Interviewer: A lone phenylalanine stands out among the aliphatic and charged side chains of this helical site. What protein are we looking at?

Designer: The chloroplast ATP synthase epsilon chain from Eustigmatophyceae, paired with a nanobody. Every structure and outcome here comes from computation, and none has been checked at the bench.

Interviewer: The target sequence is: MLITTNILATNRTITNWKVKEAVLPTTTGELGILPNHSRLLTALDIGVLRIKAENNWVPIVVLDGIAEIKDNNLKIIVRQVEELSDIKIDIDQAKKELDETIENLAKSNKQNEKLLNTINLKRSLARFQALSFAQSNSN

The starting nanobody, numbered sequentially along its chain, is: QVQLQESGGGLVQPGGSLRLSCAASGTTLDSLLLGWYRQAPGKERELVASIVITGYTTYAESVEGRFTISRDNVKNTLYLQMNSLKPEDTAMYYCRDIVSGSWGQGTQVTVSS

How do they meet?

Designer: The nanobody's CDR loops and a little framework cover target I102, L105, L121 and L125. Around these lie that phenylalanine, F128, the acids D99 and E103, and several lysines. Each round makes replacements in the best nanobody so far, the parent.

Interviewer: We begin with S50A+T54L+G101S. In CDR2, S50 grazes target I102 and T54 rests on L125, while G101 in CDR3 brushes K114. Is predicted binding unaffected?

Designer: No, it drops sharply, and no reliable pose emerges. Leucine may be too bulky beside L125, but any of these replacements could be responsible.

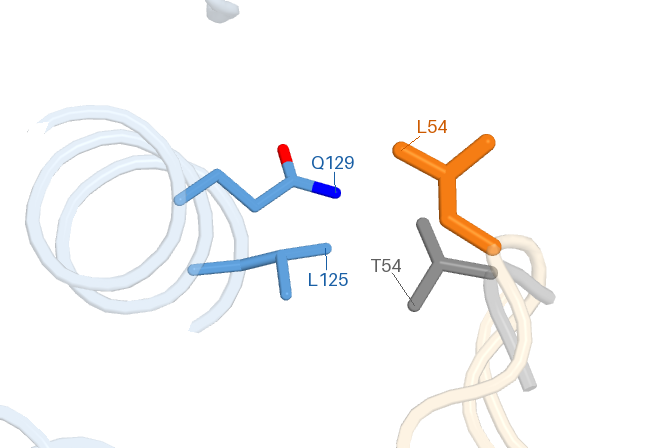
T54L near target L125 and Q129, with the old side chain gray, the new one orange and target residues blue. Dashes in these pictures mark polar contacts in a single prediction; the text goes by what most predictions agree on, which may be fewer bonds.

Interviewer: Next is L32S, in CDR1, where the leucine lies against target L121 and K122. Stronger or weaker?

Designer: Much weaker in the prediction, with no convincing placement on the target. A small, polar serine probably cannot cover L121 and the hydrocarbon stem of K122 as leucine does.

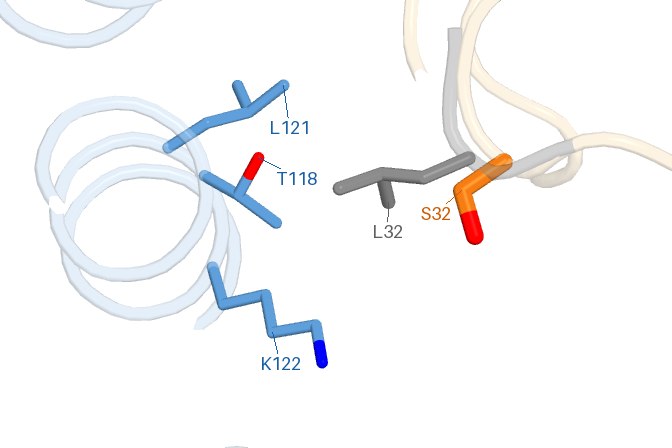
L32S laid onto the parent's pose, beside target T118, L121 and K122.

Interviewer: T58R changes a CDR2 threonine that touches target I102. Is it predicted to improve on the parent?

Designer: Yes, and it becomes the new parent. Arginine keeps the I102 contact and reaches target D99 and E103, forming salt bridges with both. Its long stem and positive tip seem suited to a spot where hydrophobic surface meets acids.

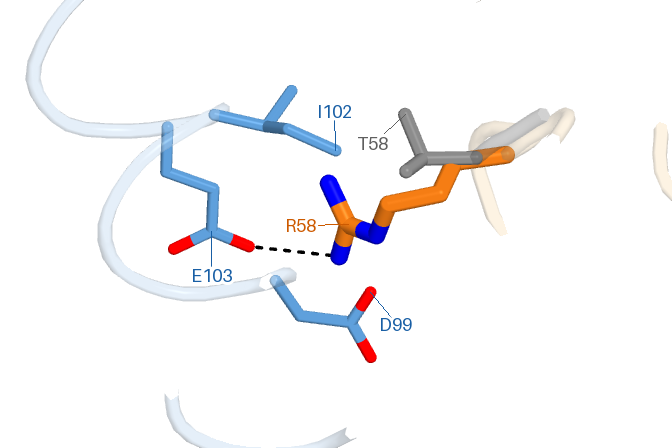
T58R with target D99, I102 and E103.

Interviewer: In CDR3, S100 hydrogen-bonds through its backbone to target K114. Would S100D leave binding unaffected?

Designer: Essentially yes, by the prediction, so the parent stays. The aspartate only skims K114, the hydrogen bond goes, and the nanobody's R96 now sits near that like-charged lysine. An acid near a lysine need not form a salt bridge.

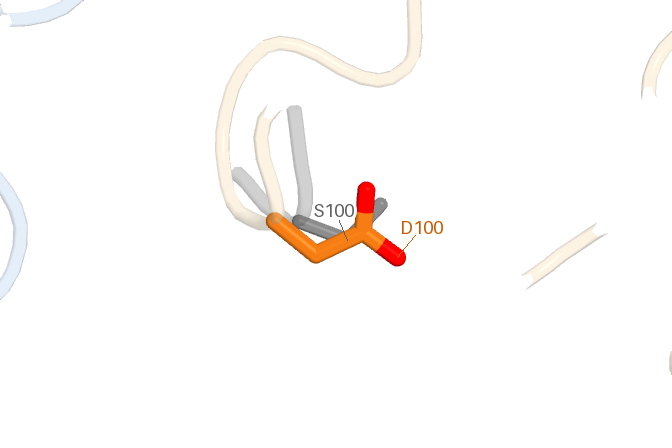
S100D, with no target residue close enough to be drawn.

Interviewer: L32P returns to the leucine on target L121 and K122. Stronger or weaker?

Designer: Far weaker, as modelled, and no dependable pose is found. Proline is nonpolar but short, and it constrains the backbone. Taken with serine, it suggests that this position needs leucine's reach.

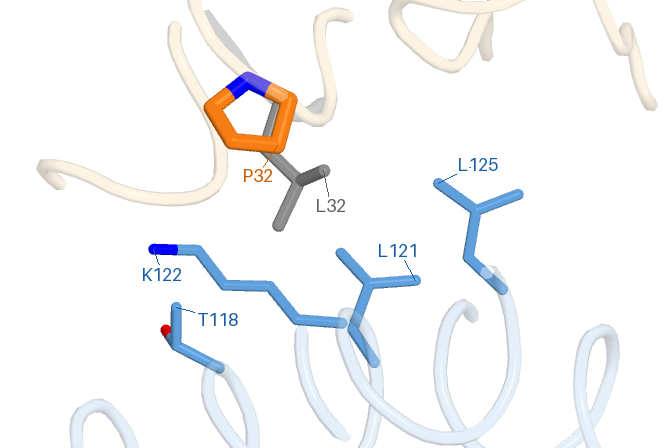
L32P with target T118, L121, K122 and L125.

Interviewer: Now S50G+I53K+S100D. S50 grazes target I102, I53 in CDR2 has no lasting target contact, and S100 has its backbone bond to K114. A predicted improvement?

Designer: Yes, and all three replacements carry forward. Neither G50 nor K53 holds a contact, and D100 only skims K114, with R96 again near that lysine. The nanobody's framework L47 now meets target A106. Since S100D alone changed little, the gain probably involves the CDR2 replacements, perhaps through a subtle reseating, but neither is isolated.

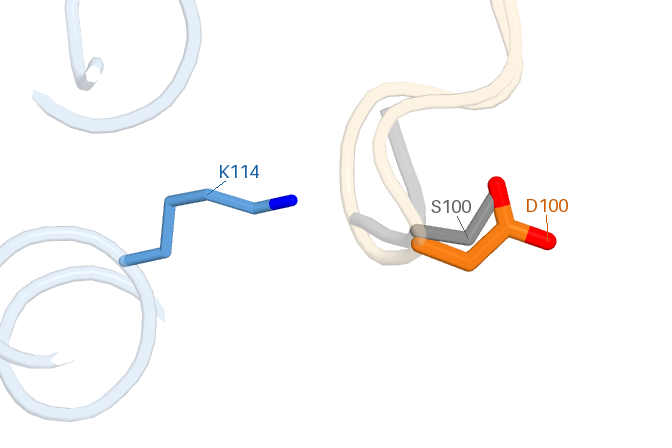
S100D with target K114.

Interviewer: L33 in CDR1 nestles against target I102, L105 and L121. Does L33I leave predicted binding unaffected?

Designer: No, it falls steeply. Isoleucine keeps I102 and L121 but loses L105, and the nanobody's V52 loses I102. The two side chains are the same size, so branching closer to the backbone probably spoils the fit.

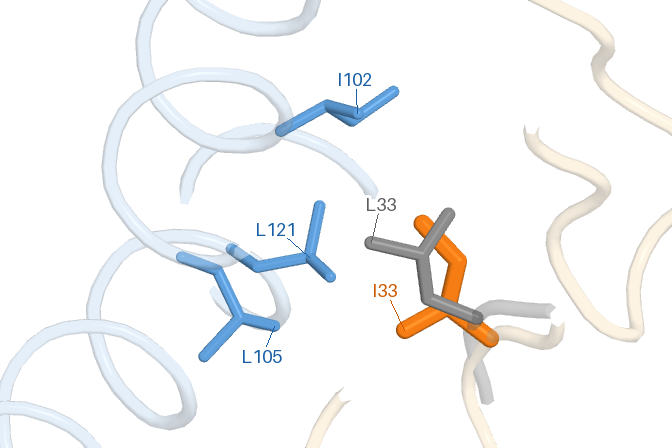
L33I with target I102, L105 and L121.

Interviewer: Then comes L33E+R96K+D100S. L33 sits in that hydrophobic cluster, while R96 and D100 in CDR3 are near target K114. Stronger or weaker?

Designer: Predicted binding is much weaker, without a trustworthy pose. Burying glutamate among hydrophobic side chains is the likeliest cost, though the other replacements could contribute.

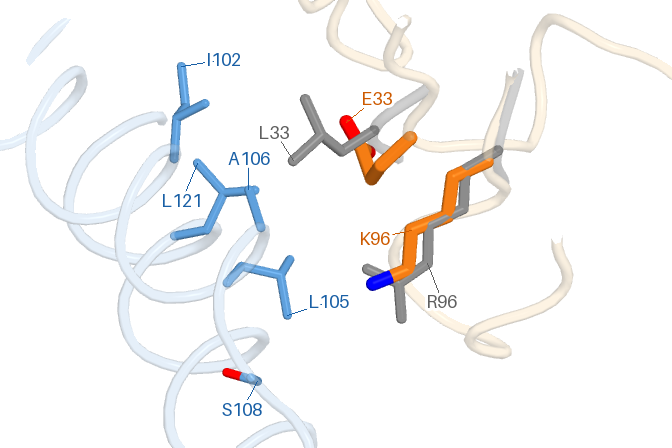
L33E and R96K laid onto the parent's pose, with target I102, L105, A106, S108 and L121.

Interviewer: In D30S+R58T+D100S, D30 of CDR1 has no stable contact, R58 bridges to target D99 and E103, and D100 skims K114. Is this expected to beat the parent?

Designer: No, it is a long step backward. T58 touches I102 and hydrogen-bonds to target D99, S100 regains its backbone bond to K114, and S30 remains unengaged. But the salt bridges vanish, the pose shifts, and the nanobody's V52 and T54 both leave L125. Losing arginine plausibly explains much of this, although it is not the only change.

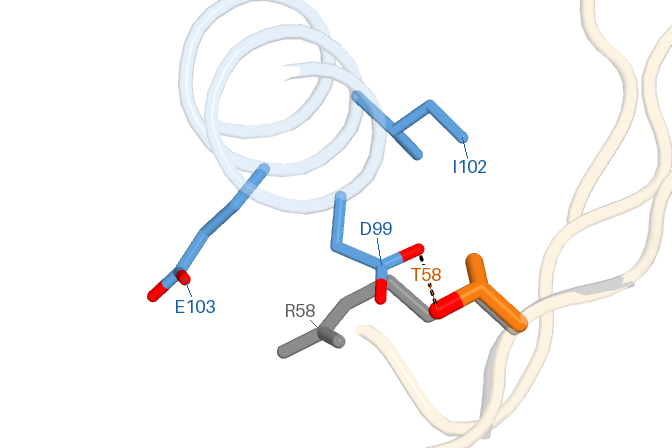
R58T with target D99, I102 and E103.

Interviewer: Consider L32V+Y56R+V99I. L32 covers target L121 and K122. Y56 in CDR2 hydrogen-bonds to target K95 and D99 and lies against K95, L98, I102 and F128. The nanobody's V99, in CDR3, has a backbone bond to K114. Is binding unaffected?

Designer: No, it is expected to fall a long way, and the nanobody finds no credible placement. Valine shortens position 32, while arginine removes the aromatic ring and brings positive charge toward K95. Either could hurt, and V99I cannot be judged separately.

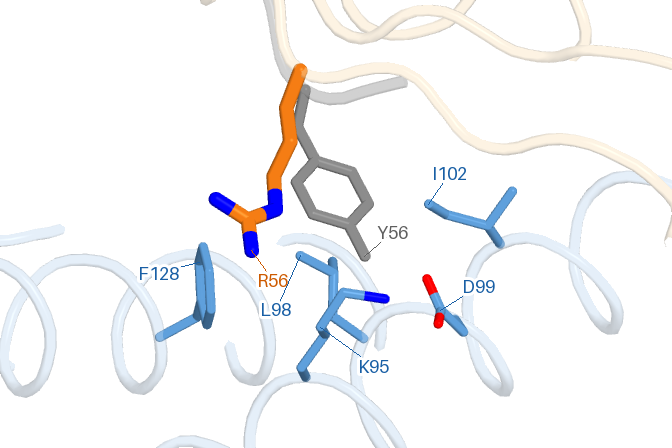
Y56R laid onto the parent's pose, with target K95, L98, D99, I102 and F128.

Interviewer: What about L33V+D100Y+G101E? L33 contacts target I102, L105 and L121, D100 brushes K114, and G101 now has no persistent contact. Stronger or weaker?

Designer: Far weaker in the model, with the pose left uncertain. Valine branches early like isoleucine and is shorter still, so it may underfill the cluster. The CDR3 replacements could share the blame.

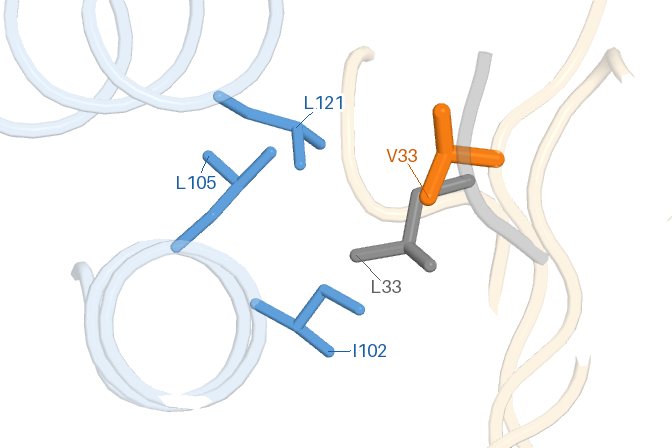
L33V laid onto the parent's pose, with target I102, L105 and L121.

Interviewer: Y56D+I98E+G101W alters the tyrosine spanning target K95 to F128, the CDR3 isoleucine resting on target L105 and A106, and the unengaged glycine. Is an improvement predicted?

Designer: No, a large setback, and no pose can be trusted. Acids replace side chains that cover hydrophobic surface, and D56 would sit near the target's own D99. That looks unfavorable, but the tryptophan's effect is mixed in.

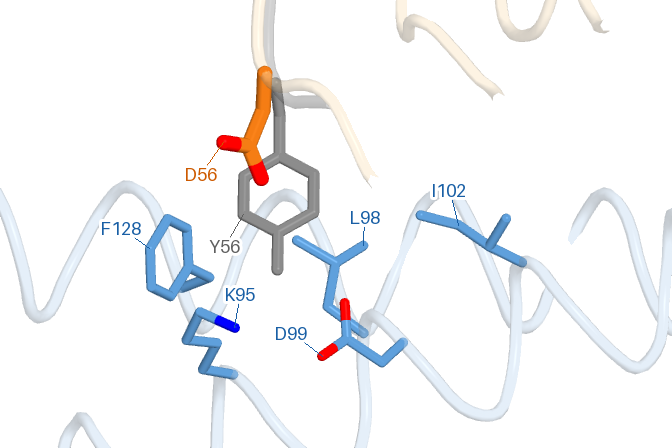
Y56D laid onto the parent's pose, with target K95, L98, D99, I102 and F128.

Interviewer: Take T54V+R96L+V99P. T54 touches target L125, R96 is near K114, and the nanobody's V99 bonds to K114 through its backbone. Is predicted binding unaffected?

Designer: Yes, more or less, and the parent is kept. V54, shaped much like threonine, still meets L125. L96 has no lasting contact, and the like-charge pairing is gone. P99 gives up the hydrogen bond and lightly touches target L105, K114 and T118. Each change may be mild, or gains and losses may cancel.

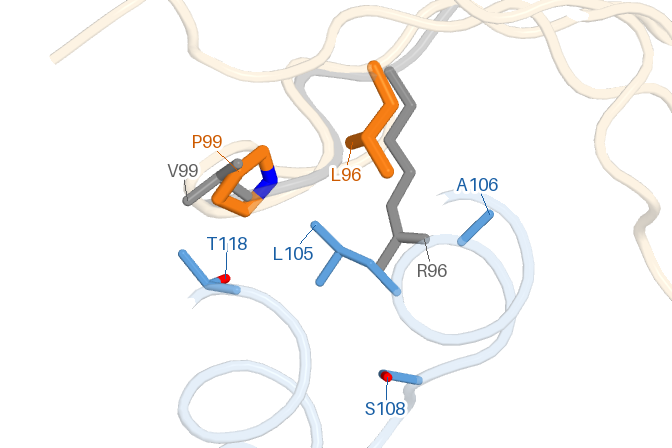
V99P and R96L with target L105, A106, S108 and T118.

Interviewer: G101A adds a methyl group to a CDR3 residue with no regular target contact. Stronger or weaker?

Designer: Much weaker, according to the prediction. Alanine makes no steady contact either, so the contacts don't explain it. The loop may need a backbone shape that glycine adopts more easily. If so, the earlier rounds that replaced G101 could have suffered for that reason too.

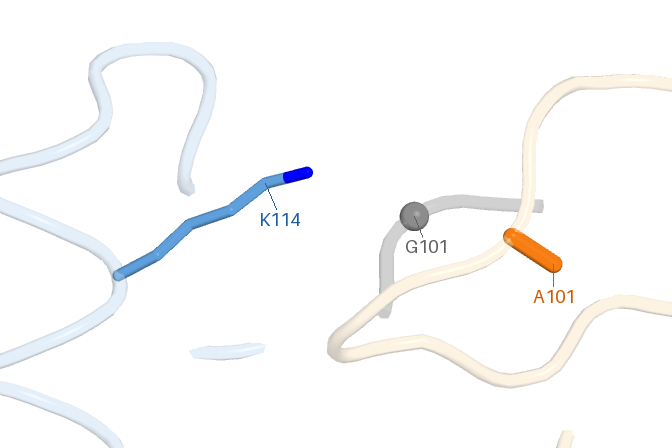
G101A with target K114.

Interviewer: T28D+D30N+R58T changes two CDR1 residues that hold no target contact, plus the arginine on target D99, I102 and E103. Does it improve on the parent?

Designer: No, it is predicted to be far worse, and no clear pose forms. Threonine cannot make the salt bridges. Still, the starting design had a pose with T58, so the CDR1 replacements or the changed background may matter as well.

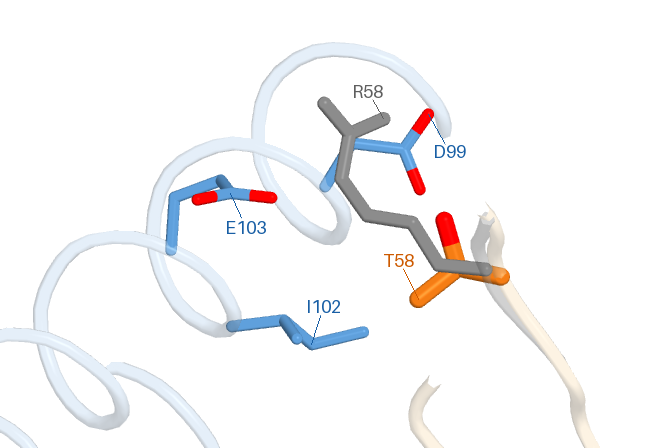
R58T laid onto the parent's pose, with target D99, I102 and E103.

Interviewer: R58D replaces only that arginine, with its salt bridges to target D99 and E103. Would binding be unaffected?

Designer: No, computed binding plunges, and the complex has no reliable arrangement. Aspartate would face those acids with a negative charge of its own. Arginine, threonine and aspartate together suggest that this spot favors positive charge and reach.

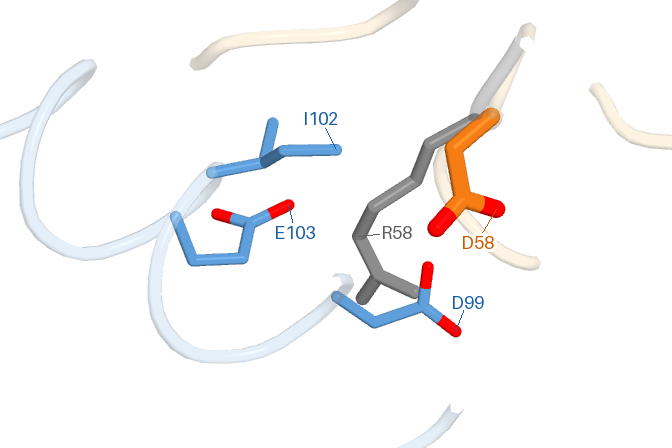
R58D laid onto the parent's pose, with target D99, I102 and E103.

Interviewer: Which design comes out best overall?

Designer: The one carrying S50G+I53K+T58R+S100D. It has a confidently modelled interface and is predicted to bind far better than the start.

Its sequence is: QVQLQESGGGLVQPGGSLRLSCAASGTTLDSLLLGWYRQAPGKERELVAGIVKTGYTRYAESVEGRFTISRDNVKNTLYLQMNSLKPEDTAMYYCRDIVDGSWGQGTQVTVSS

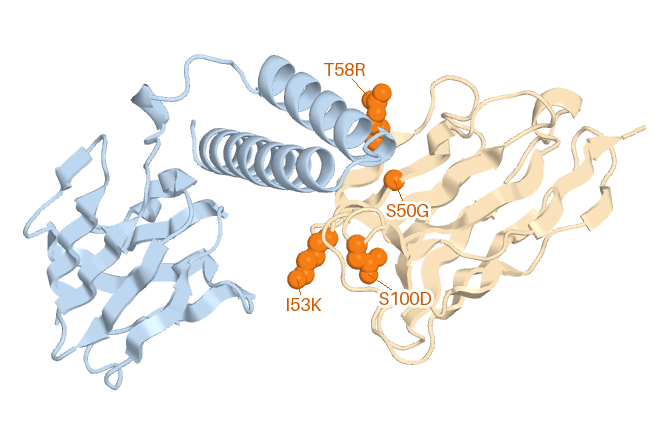
The final complex, with the target pale blue, the nanobody pale orange and side chains that differ from the start as orange spheres.

Interviewer: So what does this target want from a binder?

Designer: The predictions favor a closely fitted hydrophobic center with complementary charge at its edge. That means leucine at nanobody position 32 against target L121 and K122, leucine at 33 against I102, L105 and L121, and arginine at 58 reaching D99 and E103.

They also support keeping the nanobody's Y56 for its ring and hydrogen bonding near F128, and its I98 over target L105 and A106, though these were only replaced in combinations. The nanobody's V52 and a compact threonine or valine at 54 cover target L125, while its framework Y37 and L47 meet A106. Positions 96, 99 and 100, near target K114, appear more forgiving.

The predictions argue against shortening either leucine, early branching at 33, acids on the hydrophobic surface or at 58, and replacing the nanobody's G101, even though it holds no steady contact with the target.